The target is a bacterial hydroxyacylglutathione hydrolase, an enzyme that splits S-lactoylglutathione into lactate and glutathione; the sequence shown may be one domain of it. The binder is a nanobody, a single antibody domain whose three loops, CDR1 to CDR3, usually do most of the gripping. Every structure here is modelled, and every verdict on binding is likewise a computed judgment, drawn from how a structure prediction model rated the interface, not a laboratory measurement. Residues are numbered sequentially along each chain shown.

Target sequence: MDSWFTVEQIDQDTFVISEYKHWEETHCYLLCGTKRAILIDTGLGVSNIREVIDGLTKLPVTVITTHVHWDHIGGHKYFRSIAVHEAEREWLSVKFPIPLQVVKNNIMCNPCDFPSDFKVEKYQIFQGVPQMILHDEDCIDLGNRKLVVIHTPGHSPGHCCFYEADRKYLYSGDLIYSGCLDAFYPSTNPQEFWKSVRKIQSLKISLILPGHHNLSIPVTIIDKIETAFHNLSNEGKLKQGNGIFSYEGFQIHI

Starting design: QVQLVESGGGLVQAGGSLRLSCAASGSFRGKHAYGWYRQAPGKQRELVAAIAIDFYPMYADSVKGRFTISRDNAKNTVYLQMNSLKPGDTAVYYCNLHRRYGGLMEEYWGQGTQVTVSS

Predicted starting complex, target first:
């Protein structure tokens, strides 16, 4: 029996929903509070994430978006309550920055066991008006839980991390993960990426909850990433197009 | 193991044109991108143009409108058409391929081809 999503429990009321079969190896996070649940990102849109979420909670669900890339908004179509940062509102509601065929090519470029009912020729990129616009330092209240929005541009202009201070969880999206950190393609900015890493360095973090790949990453990776950017800047290499730099546990593509 | 072989460099007068080719050999699949980089004596290597299966071509500001990157997937070959050449375009031009392999990127470089633009 093929299950596209893997559900893992982080703590009693926090779940990760992952697409490990796909080369993106995406993670979405469901946070259950007393007033409502928050879903951080919605994955690829290859399979219906709403069916998974309905099995985990009966609370009303609001989707918050780390950034408007095809692998993070694929299931937004299943939800009415959606939030996105101001800098990427138009990407979500007016014009997605990447042509549909390019997105389809990305989805299909590495073989995997797609669900039998997935038809890439019918795939569409979500477009819709968000109910809520996020800004840096906004508080998202779940009742007994609170998230702080941290605007962390560099991977994209509207990229956000979400920080839960009481648990010391950082939902880091594509800013921090174990893999190749992307600040090369159009709409990226390596200098802003570095500033964003420095911005989150001041937080007390016990657990990083990334958008991709391994969930078990040491919190010390943040300092290692910042040091790598610092060294690249000192060497005059912190410019878009300068290359791929490899370190223990991650790469930086600028 | 991917090998990249550049060709098409040489000496040309200012205002002239050259077409660089980079043939990739070996077996590779998945998300990948080709790039052309250049390095003049005493300067850092810089991106000139890049193209991938899944995004639009990118160009350095200094070459926009003059250079065109294209690819022929059947031949595993990428081209750089360089028009309206200036003496400042004089450099060794390197072909680059990078591909995603799991969560990480692999990178391959050619040996380079000299382009010299005389005034």

In the modelled starting pose, all three loops meet the target. In CDR1, Lys31 packs on target Trp23. In CDR2, Asp54 packs on target Asn106, Phe55 on Tyr185, Tyr56 on Pro99, and Met58 on Phe184 and Pro186. CDR3 goes deepest into the contact list: His98 meets target Phe184, Ile244 and His253, Arg100 meets Trp23 and Asp182, Gly103 pairs backbone to backbone with Cys180, and Leu104 and Met105 cover Gly179, Cys180, Ile244 and Gln251. Framework Leu47 adds packing on target Gly241. This is the first working design.

Q: The first mutant combines F55L in CDR2 with R100W in CDR3. Phe55 packs on target Tyr185; Arg100 packs on target Trp23 and forms a salt bridge with target Asp182. What happens when one aromatic ring is lost and another replaces a charge?

A: The mutant is computed to be strongly unfavorable, and the working design stays as it was. The model gives no reliable placement for either new side chain, so the new contacts cannot be read. One likely factor is that tryptophan has no positive charge to offer Asp182, but the two swaps are not separated.

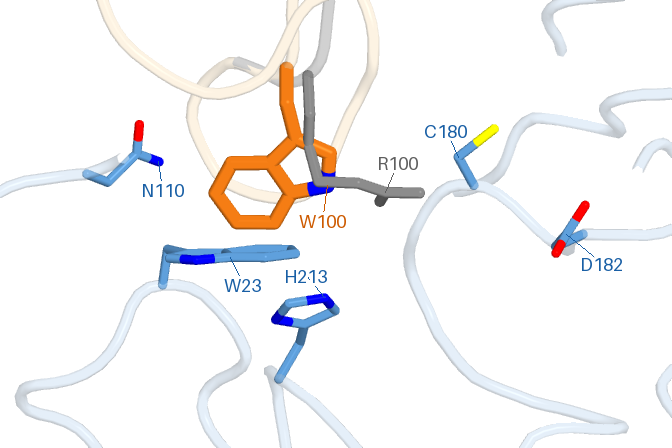
Close-up of R100W, with the old side chain gray, the new one orange and target residues Trp23, Asn110, Cys180, Asp182 and His213 blue. These views use one predicted model apiece and draw its polar contacts as dashes; the description keeps to bonds found in a majority of the models.

Q: Next come two CDR2 swaps, Y56V and M58I. Tyr56 lies against target Pro99, and Met58 against target Phe184 and Pro186. Can smaller or branched aliphatic side chains do the same work?

A: By the model, this mutant is much less likely to bind, so neither swap is kept. Its pose is too uncertain to show what replaces the old packing. Valine is smaller than tyrosine and has no ring to lay on the proline, which may contribute; the share owed to M58I is unknown.

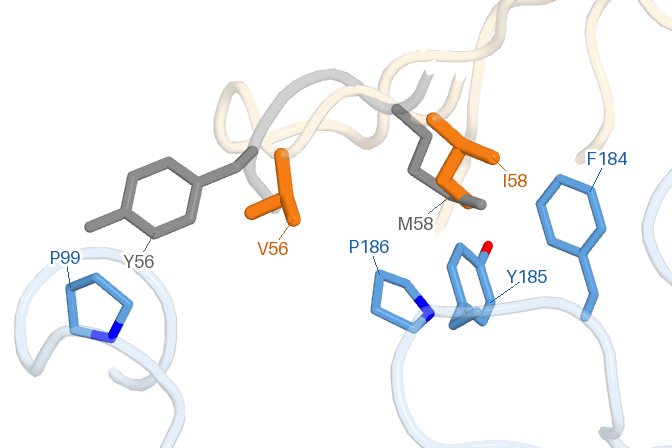
Close-up of M58I and Y56V, with target residues Pro99, Phe184, Tyr185 and Pro186.

Q: H98V and M105N both fall in CDR3. His98 packs on target Phe184, Ile244 and His253. Met105 packs on Cys180 and Ile244, while its backbone hydrogen-bonds to Gln251. How does the pair fare?

A: It is inferior by the score, and the working design is unchanged. Again the modelled placement is not dependable enough to compare contacts. A plausible reading is that asparagine, being polar, suits the greasy side of Ile244 less well than methionine does, though H98V changes the same neighborhood.

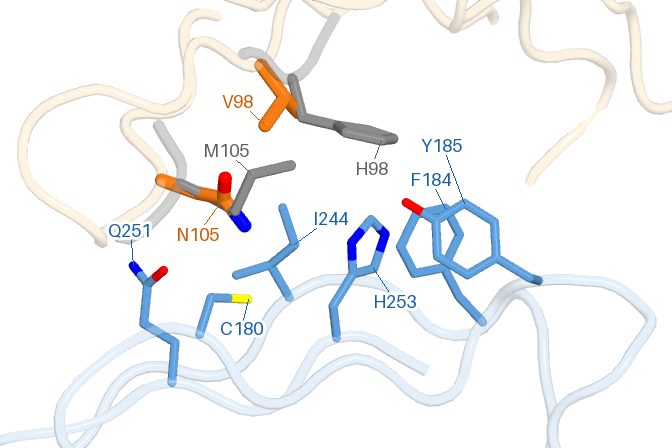
Close-up of M105N and H98V, with target residues Cys180, Phe184, Tyr185, Ile244, Gln251 and His253.

Q: G30L puts a bulky side chain in CDR1, where Gly30 only grazes target Cys109 and Asn110. L104S trims a CDR3 residue that packs on target Gly179 and Gln251. What does the exchange bring?

A: Predicted affinity falls, and both swaps are dropped. Leu30 finds no lasting contact, Ser104 merely brushes Gln251, and Lys31 loses its packing on Trp23. Serine's small side chain probably leaves less surface to cover the target here, but G30L may also carry part of the cost.

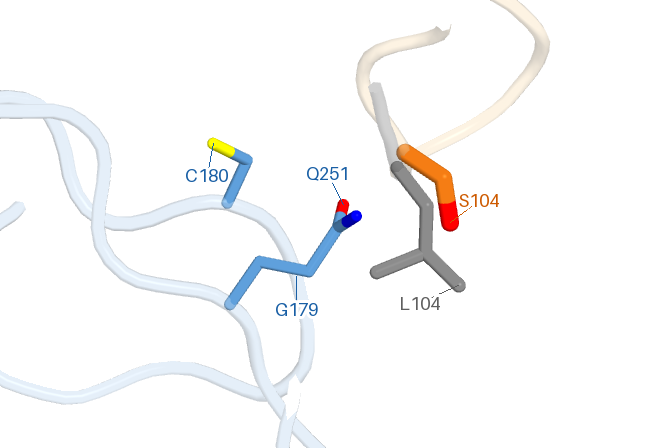
Close-up of L104S, with target residues Gly179, Cys180 and Gln251.

Q: The same CDR3 stretch is changed another way, by G103A and L104Y. Gly103 pairs through its backbone with target Cys180, and Leu104 packs on Gly179 and Gln251. What do a methyl group and a large polar aromatic do here?

A: This mutant is superior by the score, and both swaps enter the working design. Ala103 keeps the backbone pairing and adds packing on target His213. Tyr104 keeps Gly179 and Gln251, reaches Gly249 and Phe250, and its side chain hydrogen-bonds to Ser178 and to the backbone of Gly249. Tyrosine's size and hydroxyl suggest why position 104 gains contacts, although the benefit belongs to the pair.

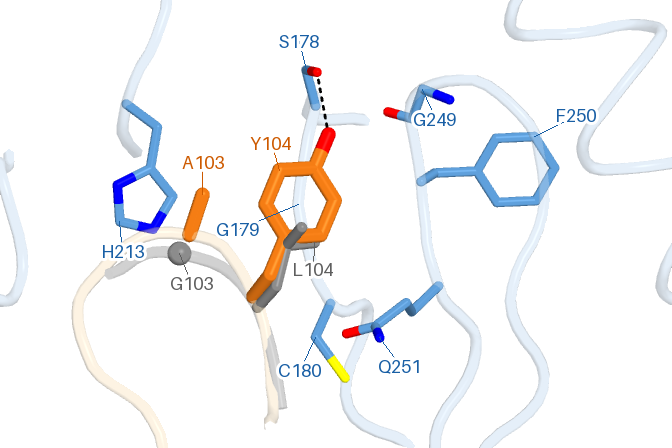
Close-up of L104Y and G103A, with target residues Ser178, Gly179, Cys180, His213, Gly249, Phe250 and Gln251.

Q: Back in CDR2, I53K and M58Y are tried together. Ile53 lightly touches target Asn105, and Met58 packs on target Phe184. Would a charge and a ring be welcome?

A: The model rates the mutant far less likely to bind, and the working design keeps Ile53 and Met58. No trustworthy pose emerges, so the contacts cannot explain the drop. A ring might seem a natural partner for Phe184, yet M58Y gets no support in this combination.

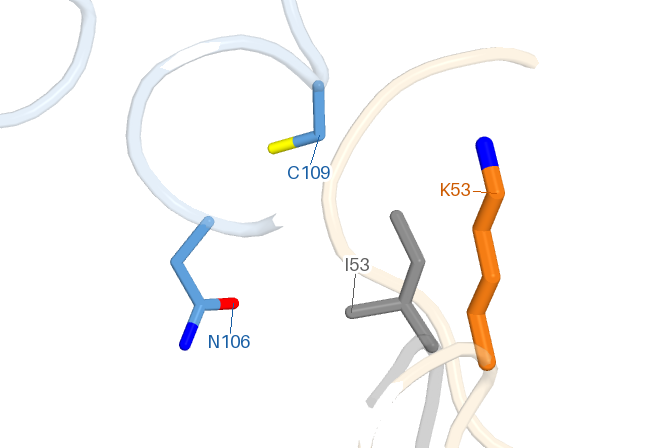
Close-up of I53K, with target residues Asn106 and Cys109.

Q: A33W enlarges a CDR1 residue that just touches target Tyr185. R100F replaces the CDR3 arginine, which now packs on target Trp23 and Cys180 and hydrogen-bonds through its side chain to the backbone of Cys180. Which way does the balance tip?

A: Sharply downward: the mutant is computed to be far less favorable and is set aside. Trp33 does pack on Phe184 and His253, and Lys31 gains a hydrogen bond to Asn106 and packing on Cys109 while losing Tyr185. Phe100, however, holds nothing steadily. Phenylalanine lacks arginine's charge and hydrogen-bonding groups, a likely part of the loss.

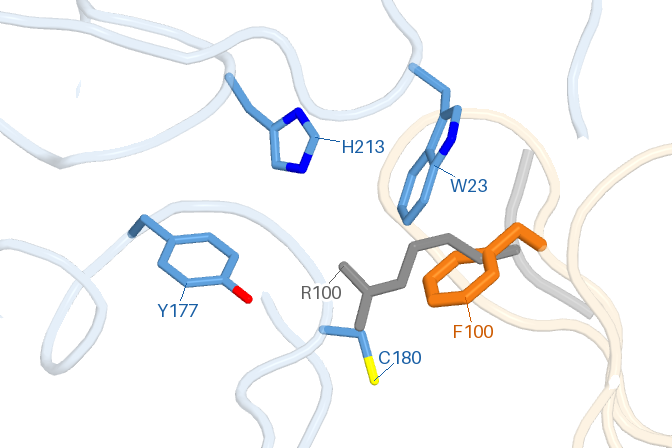
Close-up of R100F, with target residues Trp23, Tyr177, Cys180 and His213.

Q: R29L and G30D alter neighboring CDR1 residues. Arg29 packs on target Pro111, and Gly30 skims Cys109 and Asn110. What follows from removing one charge and adding an opposite one?

A: Predicted affinity drops, so the working design stands. Neither new residue keeps a steady contact. Lys31 also loses Trp23 and Tyr185, and Asp54 loses Val102, while framework Gln44 gains a side-chain hydrogen bond to the backbone of Glu235. The lost packing probably outweighs that gain, but the two swaps cannot be judged singly.

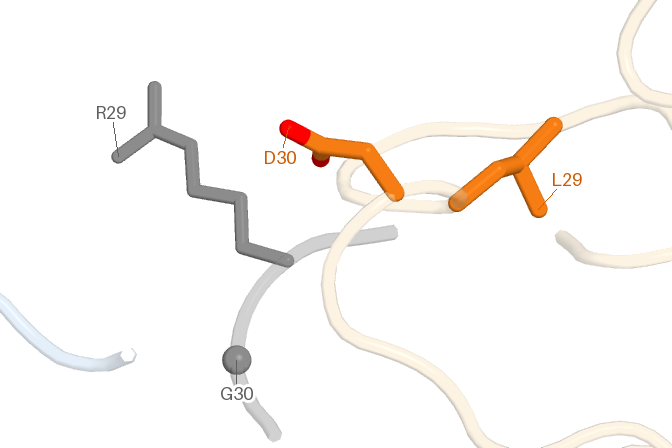
Close-up of R29L and G30D, with the old binder laid onto the new pose and no target residue close enough to be drawn.

Q: In CDR3, Y101R changes a residue that barely meets target Asn110, and A103F enlarges the alanine that pairs with Cys180 and packs on His213. Does more bulk at 103 extend the earlier change?

A: No, the mutant is inferior by the score and is not adopted. Phe103 keeps the backbone pairing and His213, and even adds Asn214. Arg101 has no steady contact, and Arg100 loses its hydrogen bond to the Cys180 backbone. These contacts do not clearly account for the result.

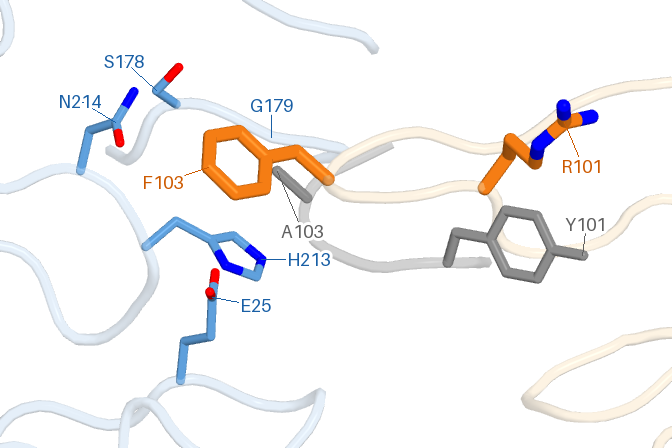
Close-up of A103F and Y101R, with target residues Glu25, Ser178, Gly179, His213 and Asn214.

Q: I53V and D54I make this part of CDR2 wholly aliphatic. Ile53 has only a light touch on target Asn105, and Asp54 packs on Val102. Does the greasier pair suit the helix there?

A: The model finds it less likely to bind, and Ile53 and Asp54 remain. Val53 now packs on Val102, but Ile54 only grazes that residue. The contacts are largely traded between neighbors, so they give no firm explanation; isoleucine's lack of charge may matter.

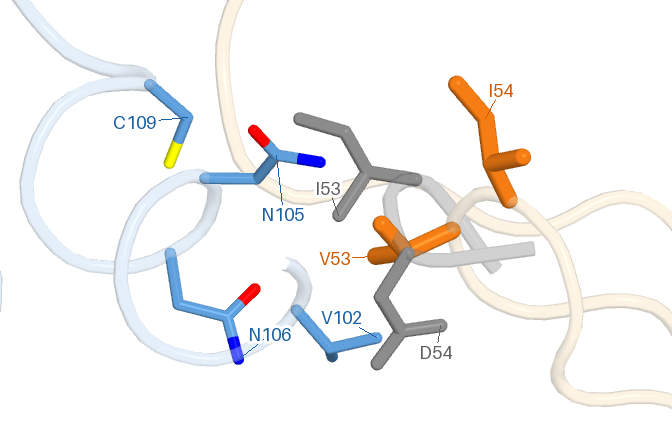
Close-up of D54I and I53V, with target residues Val102, Asn105, Asn106 and Cys109.

Q: The same two positions next carry I53T and D54L. Does a small polar residue beside a leucine do any better than the working design?

A: This version, too, is computed to be unfavorable, and it is discarded. Thr53 lightly touches target Val102 and Asn106, while Leu54 packs on Val102 just as Asp54 did. Keeping that packing is evidently not enough, and the contacts leave the decline unexplained.

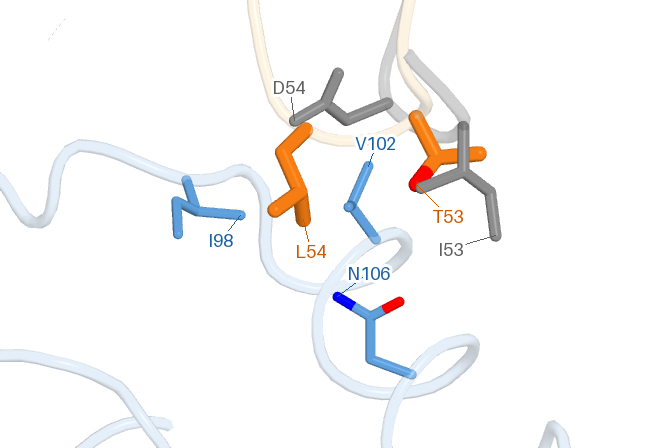
Close-up of D54L and I53T, with the old binder laid onto the new pose and target residues Ile98, Val102 and Asn106.

Q: A52F swaps a small CDR2 residue that barely reaches target Tyr185 for a large aromatic. Y101E places an acid in CDR3, where Tyr101 lightly touches Asn110. What does this pair do?

A: Predicted affinity rises, and both swaps join the working design. Phe52 packs on target Phe184, Tyr185 and Pro186, a greasy, aromatic patch that probably suits its ring. Glu101 has no steady contact. Lys31 gains a hydrogen bond to Asn106 and Asp54 packs on Asn105, while Arg100 gives up its bond to the Cys180 backbone. The contacts point toward Phe52, but no mutant isolates it.

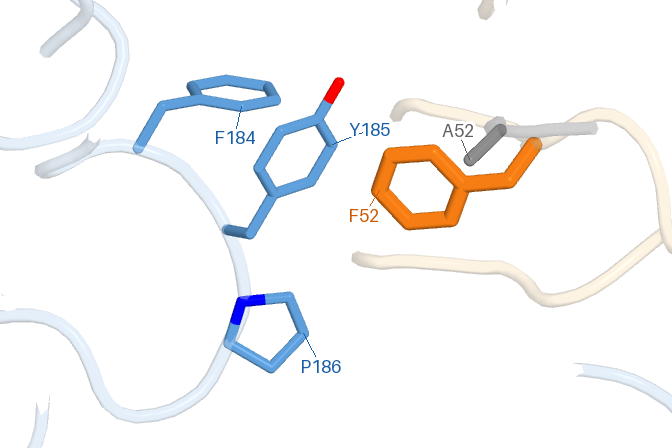
Close-up of A52F, with target residues Phe184, Tyr185 and Pro186.

Q: G30V and D54E are next. In the working design, Gly30 pairs backbone to backbone with target Cys109, and Asp54 packs on Asn105. Can a branched residue and a longer acid fit?

A: The mutant is far inferior by the score, so both are rejected. Val30 packs on Asn110 but the backbone pairing is gone, and Glu54 only brushes Val102. Lys31 loses Asn106, Leu47 loses Phe184, and Ile53 loses Cys109; His98 gains a hydrogen bond to His253. Glutamate keeps the charge, so its extra length may be what fits poorly.

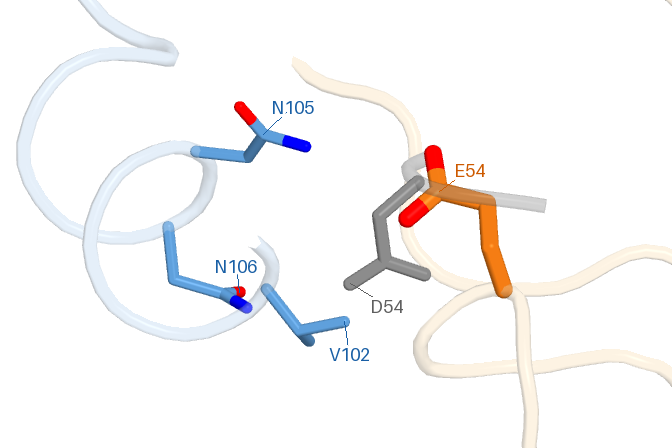
Close-up of D54E, with target residues Val102, Asn105 and Asn106.

Q: Y56E and M105D introduce two acids. Tyr56 packs on target Pro99 and Val102; Met105 packs on Cys180 and Ile244, with its backbone bonded to Gln251. How are the negative charges received?

A: They make the mutant less likely to bind, by the model, and the working design is kept. Glu56 loses its steady contacts. Asp105 retains the old ones and adds a hydrogen bond to His253, but sits near the like-charged Asp182, a probable penalty. Lys31 and Arg100 gain salt bridges with Asp182, yet the Gly30 pairing with Cys109 is lost.

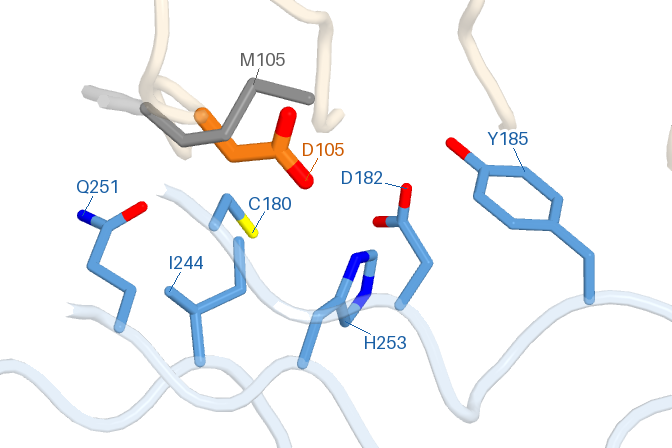
Close-up of M105D, with target residues Cys180, Asp182, Tyr185, Ile244, Gln251 and His253.

Q: H32I changes a CDR1 residue without steady target contact. H98V returns in a new setting, where His98 packs on Phe184, Ile244 and His253 and hydrogen-bonds to Tyr185. Does valine now serve?

A: Predicted affinity falls again, and both histidines stay. Val98 keeps only Ile244; Ile32 still touches nothing steadily. Leu47, Ile53 and Asp54 also lose packing on Phe184, Cys109 and Asn105. Valine is smaller and has no polar side-chain group, which likely explains the contacts lost at 98, if not the whole outcome.

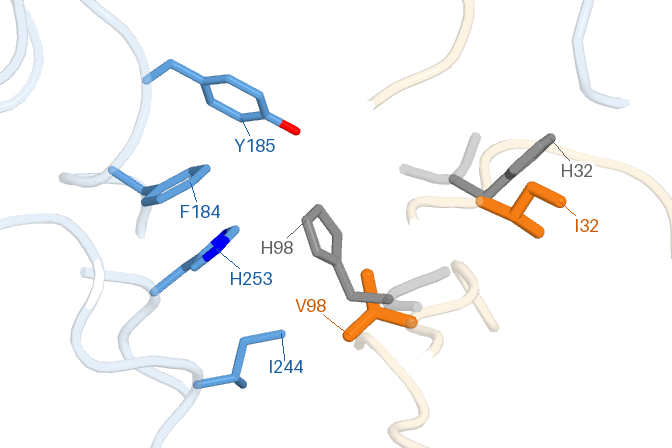
Close-up of H98V and H32I, with target residues Phe184, Tyr185, Ile244 and His253.

Q: G30R brings a long, charged side chain to CDR1, and E106Y an aromatic to CDR3, where Glu106 has no steady contact. Gly30 pairs with the Cys109 backbone. What is the effect?

A: The mutant is computed to be highly unfavorable, and neither swap is carried forward. Arg30 only skims Cys109 and Asn110, without the backbone pairing, and Tyr106 barely meets Ile244. Glu107 loses its packing on Ile244, while His98 gains a bond to His253. Bulk at 30 may disturb the close approach there, though E106Y could share the blame.

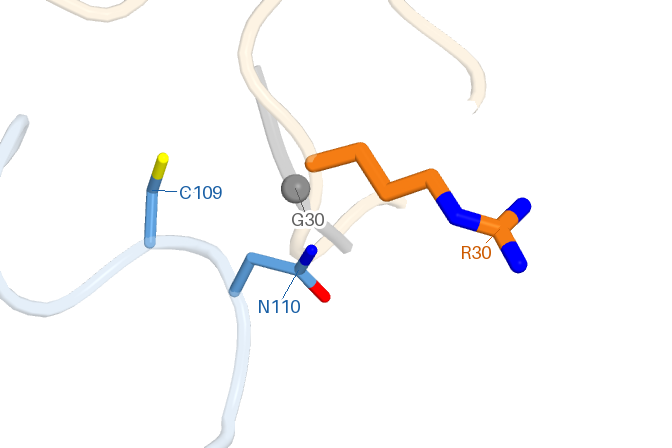
Close-up of G30R, with target residues Cys109 and Asn110.

The overall best is therefore the working design carrying G103A, L104Y, A52F and Y101E. It is predicted to be far superior to the start, with moderate confidence in its modelled interface.

Final design: QVQLVESGGGLVQAGGSLRLSCAASGSFRGKHAYGWYRQAPGKQRELVAAIFIDFYPMYADSVKGRFTISRDNAKNTVYLQMNSLKPGDTAVYYCNLHRREGAYMEEYWGQGTQVTVSS

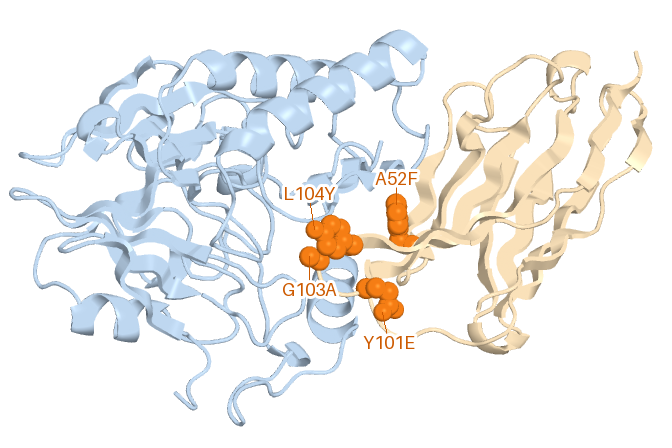
The whole final complex, with the target pale blue, the binder pale orange and the side chains that differ from the start shown as orange spheres.

Q: What, then, does this target want from a binder?

A: The predictions favor a broad aromatic and greasy contact, held by a few polar anchors. At 104, tyrosine suits the Ser178, Gly179 and Gly249 to Gln251 surface, where serine fares poorly. At 52, phenylalanine covers Phe184, Tyr185 and Pro186. Histidine at 98, methionine at 58 and 105, and tyrosine at 56 are best kept: every replacement tried there scores worse, always alongside another swap. Arginine at 100 is favored over tryptophan or phenylalanine, and alanine at 103 over phenylalanine, with the same caution.

Around Cys109 and Asn105, the predictions favor glycine at 30, isoleucine at 53 and the short acid aspartate at 54. Side chains added at 30, whether greasy, acidic or basic, never help. Avoid an acid at 105 near Asp182, and do not count contacts alone, since some mutants gain them and still score worse. The role of Glu101 remains open: it arrives with Phe52 and touches nothing steadily.